# Refining a minibinder against a Thermofilum OB domain-containing protein

The target is an OB domain-containing protein from Thermofilum.

Target sequence: MEIVLDAYLKVRVSEITLESIVSEGPNYYLVVSWKGLKLKTRKVCTVGFVESVSEGSRFTDVILGHEGALVLVRVWPDRSVHDSVAGISAGDAVKVLGTLRVFREQVYISPLVLRKVRPEYISEFVRRIEGDREAIFASLVERMPAGENTLKAGKSI

Starting binder: EFKKMTDEAYEEIKKAIKKFLKKEARKGTGTVESFVRFIRRLAKKMNIDIEVVEAVFQDFLDDDDYDKYSASARALFRRLLAFMRAQ

The predicted pose of the binder on its target:
């Protein structure tokens, strides 16, 4: 069963891969397998440590790393974002909420919010991923007619 | 065409969201419809992409300030976020 989301799905950096991206019209969606379901979203929320910041004339590239995986965050000066890139440097812990893009077979996040967090926030965020997905699933059950909810009986939520 | 988001704009959006949520929780009148209208009106007023306002709202729920709200207010916040997620 595929669940399409319009909110920012909390994900690990390692879940954002080209292989997990599907293209539909102008949009790129991440598909995350979770408990036999497919969570599909173009909006992601993730955390990591800054590996590098590369300032260019058109955009600034921030590489985030966590648990041996990397993701590119591309900051466009003309887009509405939390404008904190100037204060972000290698070693900083950051949180990003943004949309997915693909350019020349490279996945990147186009951030809407990019901000520094305390380093311990990263592990706190990761511990919340499962609970966040449980809450998403539970909210869909609540919106279904009562007869259709029988498919979800037996889960401890 | 949209206003470039700055630290000041981020904080302004966050303050507006906090004010809305406290008011609706206190009155017991918070609905999904009133929240959607609020988000749309705020984005238009500030000339900001609505997706930015939605991102700030979700980021707010993870913020340390969130813990200062009553249990009933936090229940309202999660109900509204769940609705947004199911869109």
């Amino acid at each position: 069963m595929e669940i399409v989301l319009d909110a920012y799905l909390k994900v690990r950096v390692s879940e954002i891969t080209l292989e997990s991206i599907v293209s539909e019209g102008p949009n790129y969606y991440l598909v995350v397998s979770w408990k036999g379901l497919k969570l599909k979203t173009r909006k992601v929320c993730t955390v990591g440590f800054v590996e590098s910041v590369s300032e260019g004339s058109r955009f600034t590239d921030v590489i985030l790393g966590h648990e041996g995986a990397l993701v590119l965050v591309r900051v466009w000066p003309d887009r509405s974002v939390h404008d904190s890139v100037a204060g972000i440097s290698a070693g900083d812990a950051v949180k990003v909420l943004g949309t997915l893009r693909v350019f020349r077979e490279q996945v990147y996040i186009s951030p809407l919010v990019l901000r520094k967090v305390r380093p311990e926030y990263i592990s706190e965020f990761v511990r919340r991923i499962e609970g966040d997905r449980e809450a998403i699933f539970a909210s869909l059950v609540e919106r279904m007619p009562a007869g259709e909810n029988t498919l979800k009986a037996g889960k401890s939520i | 065409e949209f206003k470039k988001m700055t630290d000041e704009a981020y904080e302004e959006i966050k303050k507006a969201i906090k004010k809305f949520l406290k008011k609706e929780a206190r009155k017991g009148t918070g609905t999904v419809e009133s929240f959607v209208r609020f988000i749309r009106r705020l984005a238009k007023k500030m000339n900001i992409d609505i997706e930015v306002v939605e991102a700030v709202f979700q980021d707010f729920l993870d913020d340390d300030d969130y813990d200062k709200y009553s249990a009933s207010a936090r229940a309202l916040f999660r109900r509204l976020l769940a609705f947004m997620r199911a869109q």

Every structure and outcome here reflects how a prediction model sees the interface, and none comes from a laboratory measurement.

## The two ends of the binder

The first variant carries A86K, replacing an alanine in binder helix 4 that rests against target R143. It is predicted to bind more tightly and becomes the reference. The lysine finds no lasting partner, but the binder shifts, and its R85 loses both an unfavorable approach to target K10 and a salt bridge to target D132 while nearing target K43. These mixed changes do not explain the gain.

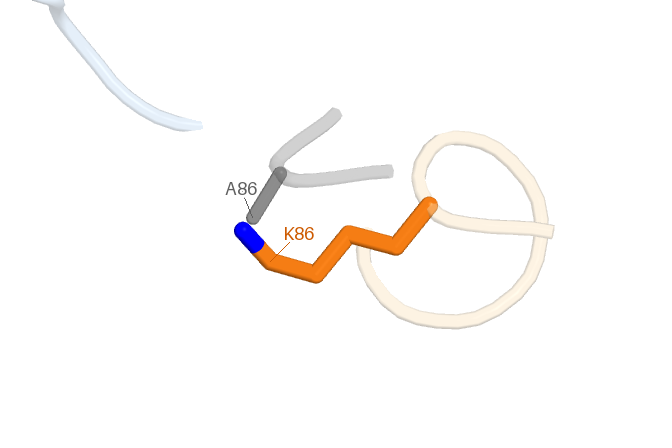
A86K is shown with the old side chain in gray and the new one in orange; target residues, blue in other close-ups, are too distant to appear. Throughout, dashed lines are the polar contacts of just the one model drawn; some don't hold up in repeat predictions, and the text doesn't count them.

Near the other end, M5L replaces a loop methionine whose backbone hydrogen-bonds to that of target V81. Predicted binding weakens, so M5 stays. In a shifted pose, the leucine touches target V81 and H82, and its backbone pairs with target D83 instead. Nothing in this exchange clearly accounts for the loss.

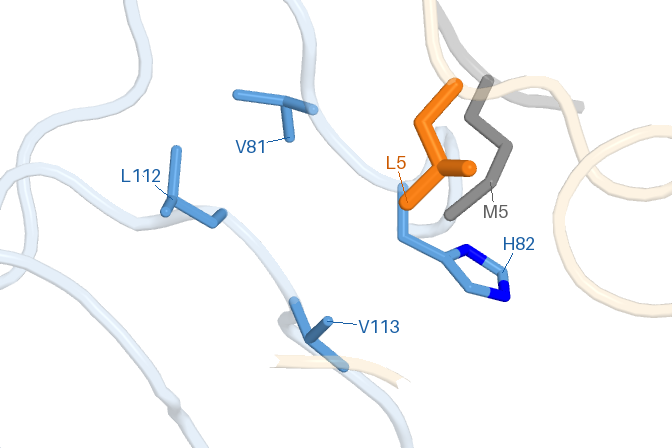
M5L is shown with target V81, H82, L112 and V113.

## Helix 3 and the following loop

The next variant combines A55V, D62P and D64S. Binder A55 sits against target Y8 and L112. In the loop, D62 forms salt bridges with target K10, K95 and R128 and a hydrogen bond with target Y121, while D64 pairs with target R118.

This variant is predicted to bind far more weakly and is dropped. It cannot be placed reliably on the target, so its contacts are unknown. Removing carboxylates from a positively charged patch is a plausible cause, and proline may also distort the loop, but the mutations' effects cannot be separated.

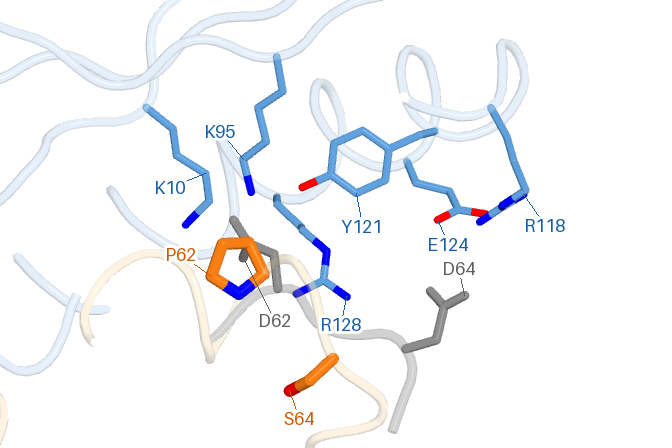
D62P and D64S are laid onto the earlier pose, beside target K10, K95, R118, Y121 and R128.

## Helix 4 and sites across the interface

A82L, R85Y and K86L all alter helix 4. Neither A82 nor K86 has a steady partner, and R85 lies against target A7 with its charge near target K43. Together the mutations are predicted to tighten binding, and all three enter the reference.

The pose shifts, with L82 meeting target A135, I136 and S139, and L86 reaching target R143. Y85 settles among target L5, A7, L9, D132 and I136, hydrogen-bonding to D132 and the backbones of target D6 and Y8. Tyrosine probably suits this site because it offers a ring to the nonpolar residues and a hydroxyl to the polar groups, although the leucines may share the credit.

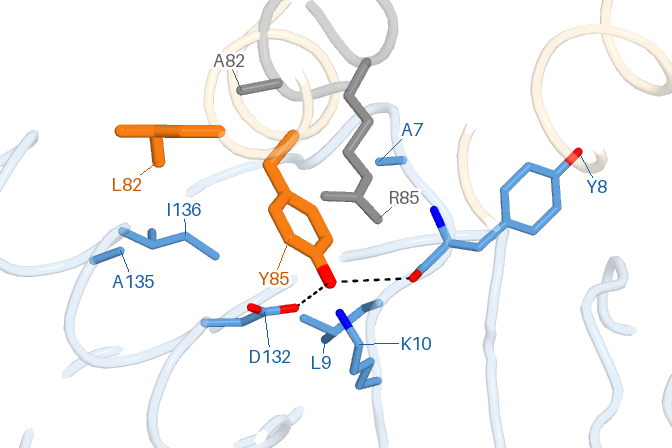
R85Y and A82L are shown with target A7, Y8, L9, D132, A135 and I136.

E51I and Y85K replace that tyrosine along with a helix 3 glutamate that pairs with target R42. The prediction is for much weaker binding, and neither is kept. I51 touches target K43 and L112 but cannot form the salt bridge. K85 pairs with target D132 and still touches A7 and I136, yet loses target L5, L9 and the backbone hydrogen bonds. The new contacts apparently cannot repay the losses at the two sites.

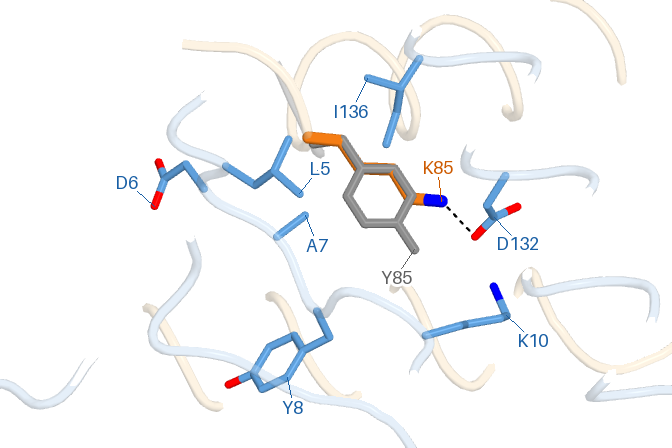
Y85K is shown with target L5, D6, A7, Y8, D132 and I136.

D7Y changes a helix 1 aspartate that grazes target H82 and D83, and L86M changes the leucine beside target R143. This pair is predicted to bind about as tightly as the reference, which stands. Y7 remains peripheral, while M86 adds contacts with target I3, I136 and L140. Touching more of the target does not by itself ensure a gain.

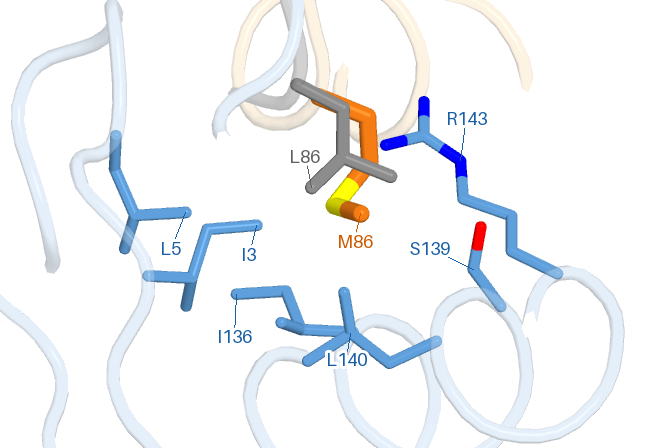
L86M is shown with target I3, I136, L140 and R143.

Another variant joins M5E, E54R and Y85M. Binder M5 now only skims target R79, S80 and V81, E54 pairs with target K43, and Y85 occupies its site by target A7 and D132. Binding is predicted to be weaker, so the reference is unchanged.

E5 has no stable contact, and R54 gains a salt bridge to target D6 at the price of lying near the positive K43. M85 still touches target A7, D132 and I136 but makes none of the tyrosine's hydrogen bonds, suggesting that nonpolar bulk alone is insufficient there.

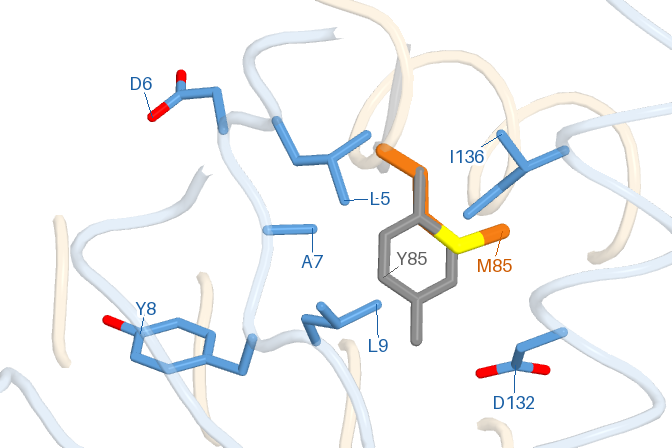
Y85M is shown with target L5, A7, Y8, L9, D132 and I136.

D62I and Y85H replace the aspartate bridging target K10, K95 and R128, together with the same tyrosine. The variant is predicted to bind more weakly and is set aside. I62 retains backbone hydrogen bonds to target K95 and Y121 but has no charge for salt bridges. H85 keeps target D6, A7, L9 and I136 as partners while losing L5, Y8 and D132, perhaps because it is shorter than tyrosine. Either mutation could be responsible.

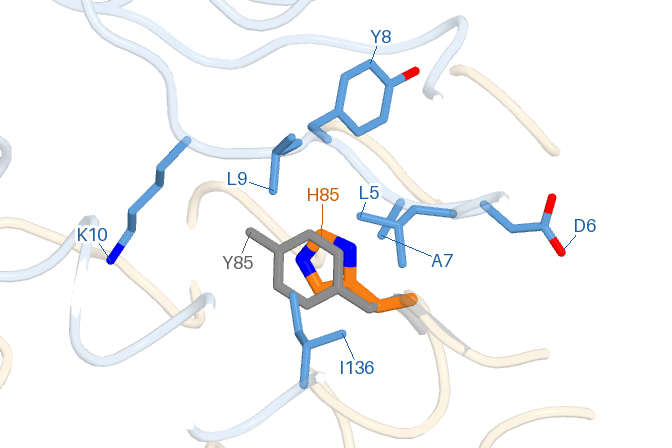
Y85H is shown with target L5, D6, A7, Y8, L9 and I136.

## Helix 3 and the edges of the interface

A55V enlarges the alanine facing target Y8, L97 and L112, while Y66M replaces a loop tyrosine that brushes target R128. Tighter binding is predicted, and both mutations join the reference. V55 keeps the alanine's partners and adds target V113, whereas M66 stays marginal. Binder M5 and D7 also gain contacts with target H82. Better filling of the nonpolar patch by valine is a reasonable explanation, though neither mutation is tested alone.

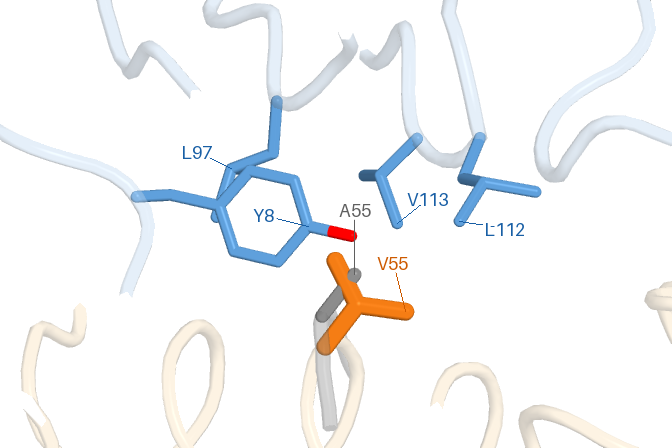
A55V is shown with target Y8, L97, L112 and V113.

M84L alters a helix 4 residue in only glancing contact with target D6 and A7. Predicted binding is essentially unchanged, and M84 is retained. The leucine is just as peripheral, which probably explains the indifference.

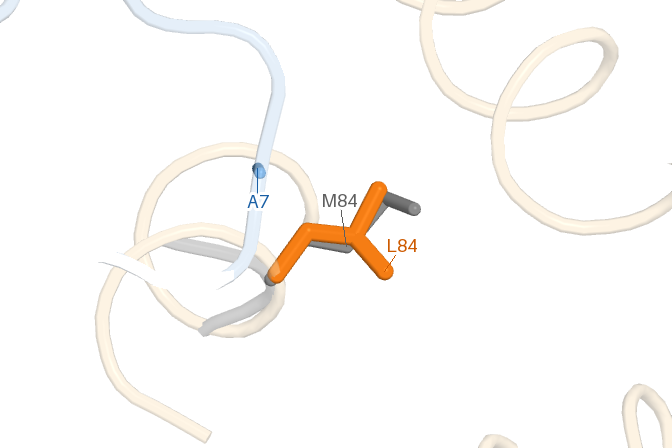
M84L is shown beside target A7.

D65S replaces a loop aspartate that leans on target R118. The variant is predicted to bind about equally well and is not adopted. Serine scarcely reaches R118, but the aspartate had no salt bridge to lose, so its charge seems dispensable.

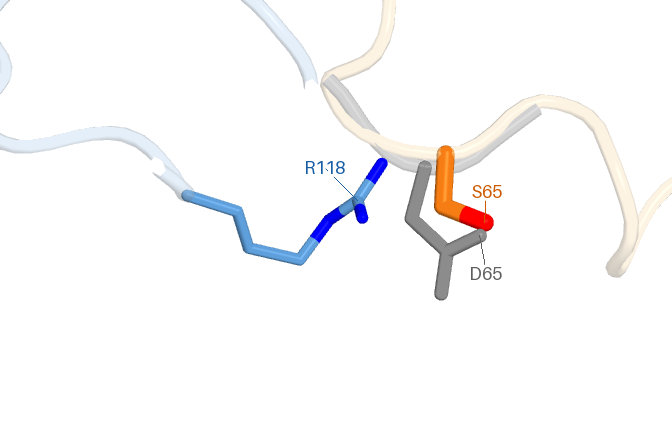
D65S is shown beside target R118.

## The N-terminal region and other contact sites

M5L and M84L now appear together. In this reference, M5 lies along target S80, V81 and H82, with a backbone hydrogen bond to S80, while M84 remains at the edge. There is no appreciable change in predicted binding, and both methionines stay.

L5 touches target V81 and pairs with its backbone, and L84 remains peripheral. Binder F2 gains contacts with target V81 and L112, and binder K4 pairs with target D83, possibly compensating for what is lost. The earlier cost of M5L may therefore depend on its surroundings.

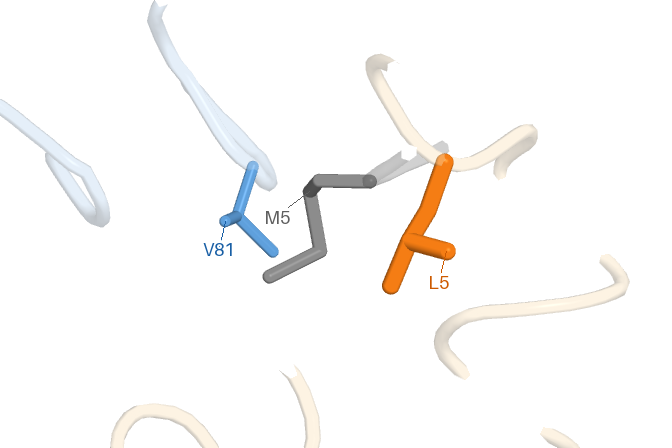
M5L is shown beside target V81.

The next variant repeats M5L and M84L and adds E11Q, at a helix 1 glutamate that just reaches target H82. It too is predicted to bind much like the reference, which is kept. Q11 has no steady partner, L5 again meets target V81, and binder K4 pairs with target D83 as binder D7 loses its hydrogen bond to target H82. This region seems able to trade contacts at little cost.

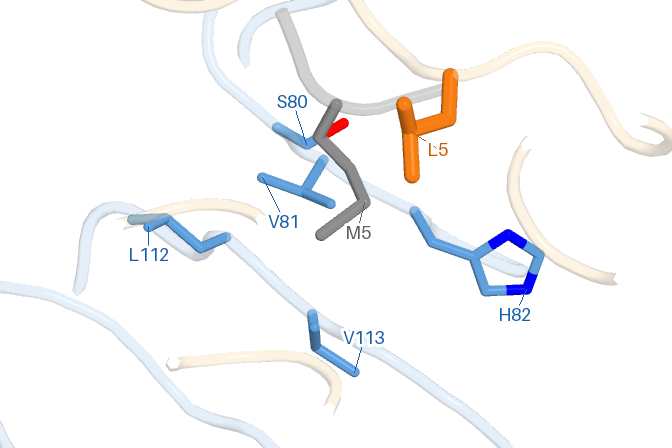
M5L is shown with target S80, V81, H82, L112 and V113.

K4P and D62H change a lysine that grazes target S80 and the aspartate held among target K10, K95 and R128. Predicted binding falls sharply, and the pair is discarded. P4 remains marginal. H62 touches target K10 and C45 and hydrogen-bonds to the backbone of target Y8, but the salt bridges are gone. A mostly neutral histidine probably cannot replace the negative charge, consistent with the other variants at position 62, though the proline may contribute.

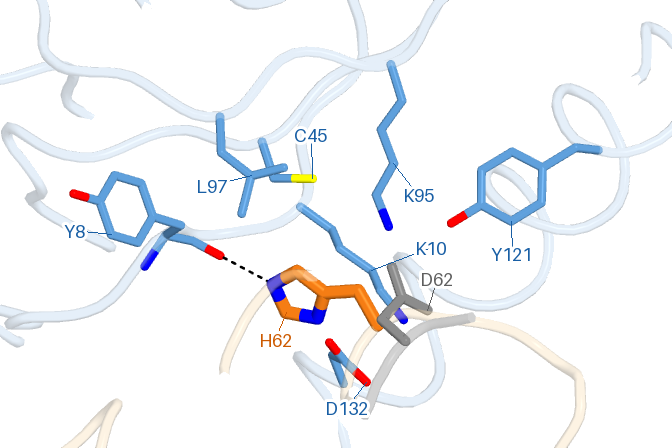
D62H is shown with target Y8, K10, C45, K95 and Y121.

M5L is next paired with Y85R, changing the methionine along target S80 to H82 and the tyrosine against target A7, L9, D132 and I136. This combination is predicted to bind far more weakly and is not carried forward. The pose shifts, and L5 again meets target V81. R85 leaves the tyrosine's site to pair with target D6, close to the like charge of target K43. Since the other M5L variants of this reference change little, losing the tyrosine is the likelier cause.

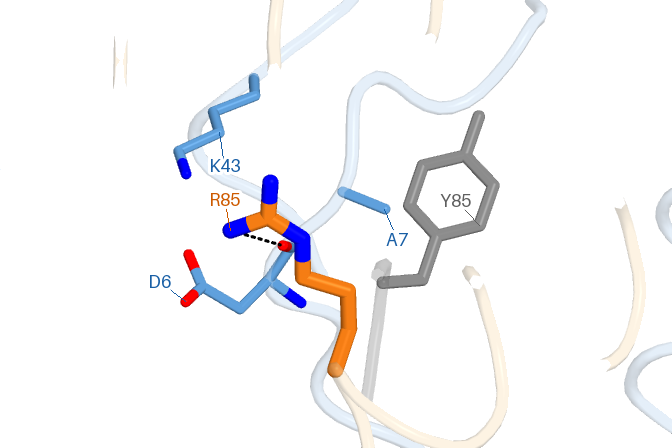
Y85R is shown with target D6, A7 and K43.

Y10F removes the hydroxyl from a helix 1 tyrosine touching target H82 and V113. It comes with D64E, which lengthens an aspartate that pairs with target R115, rests on V117 and Y121, and hydrogen-bonds with R118. Weaker binding is predicted, so the reference holds. F10 keeps target H82 but loses V113, and E64 gives up the aspartate's contacts, merely brushing target R128. The loop may need a particular side-chain length as well as charge, although Y10F could also matter.

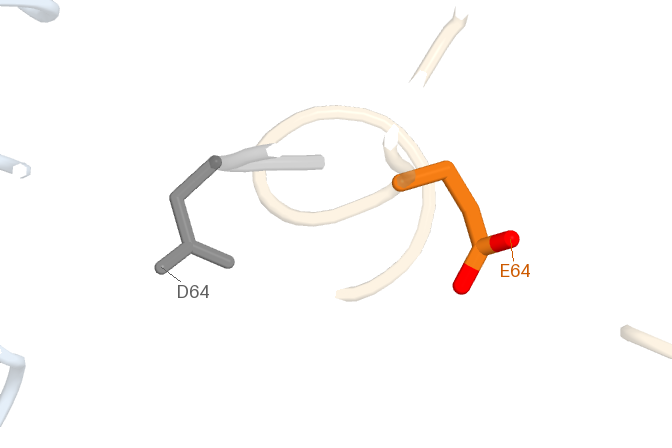
D64E is shown with no target residue close enough to be drawn.

## What the target wants from a binder

The best design is the reference established by A55V and Y66M. It differs from the start by A55V, Y66M, A82L, R85Y and A86L, has a confidently modelled interface, and is predicted to bind far more tightly than the starting binder.

Final binder: EFKKMTDEAYEEIKKAIKKFLKKEARKGTGTVESFVRFIRRLAKKMNIDIEVVEVVFQDFLDDDDMDKYSASARALFRRLLLFMYLQ

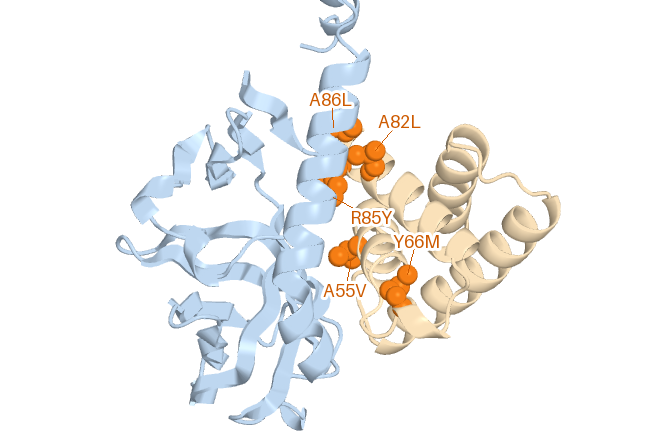
The final complex shows the target in pale blue and the binder in pale orange, with side chains that differ from the start as orange spheres.

The predictions favor tyrosine at binder position 85, where it combines packing against target A7, L9 and I136 with hydrogen bonds to D132 and the target backbone. Leucine at 82 complements it against the target helix bearing A135, I136 and S139. On binder helix 3, they favor a compact nonpolar residue such as V55 facing target Y8, L97, L112 and V113. Around it, binder E51 pairs with target R42, Q58 bonds to the backbone of target Y8, and D59 pairs with target K95 and R115, though Q58 and D59 are never varied.

In the following loop, the predictions favor aspartates at 62 and 64, facing the target's basic K10, K95, R115 and R128. Binder positions 7, 11, 65 and 84 appear more tolerant, and position 86 seems to accept leucine or methionine. The changes to avoid are removing the charge at 62, altering D64 even to glutamate, and replacing Y85 with lysine, arginine, methionine or histidine. Each is tested only alongside other mutations, but every variant containing one is predicted to bind more weakly.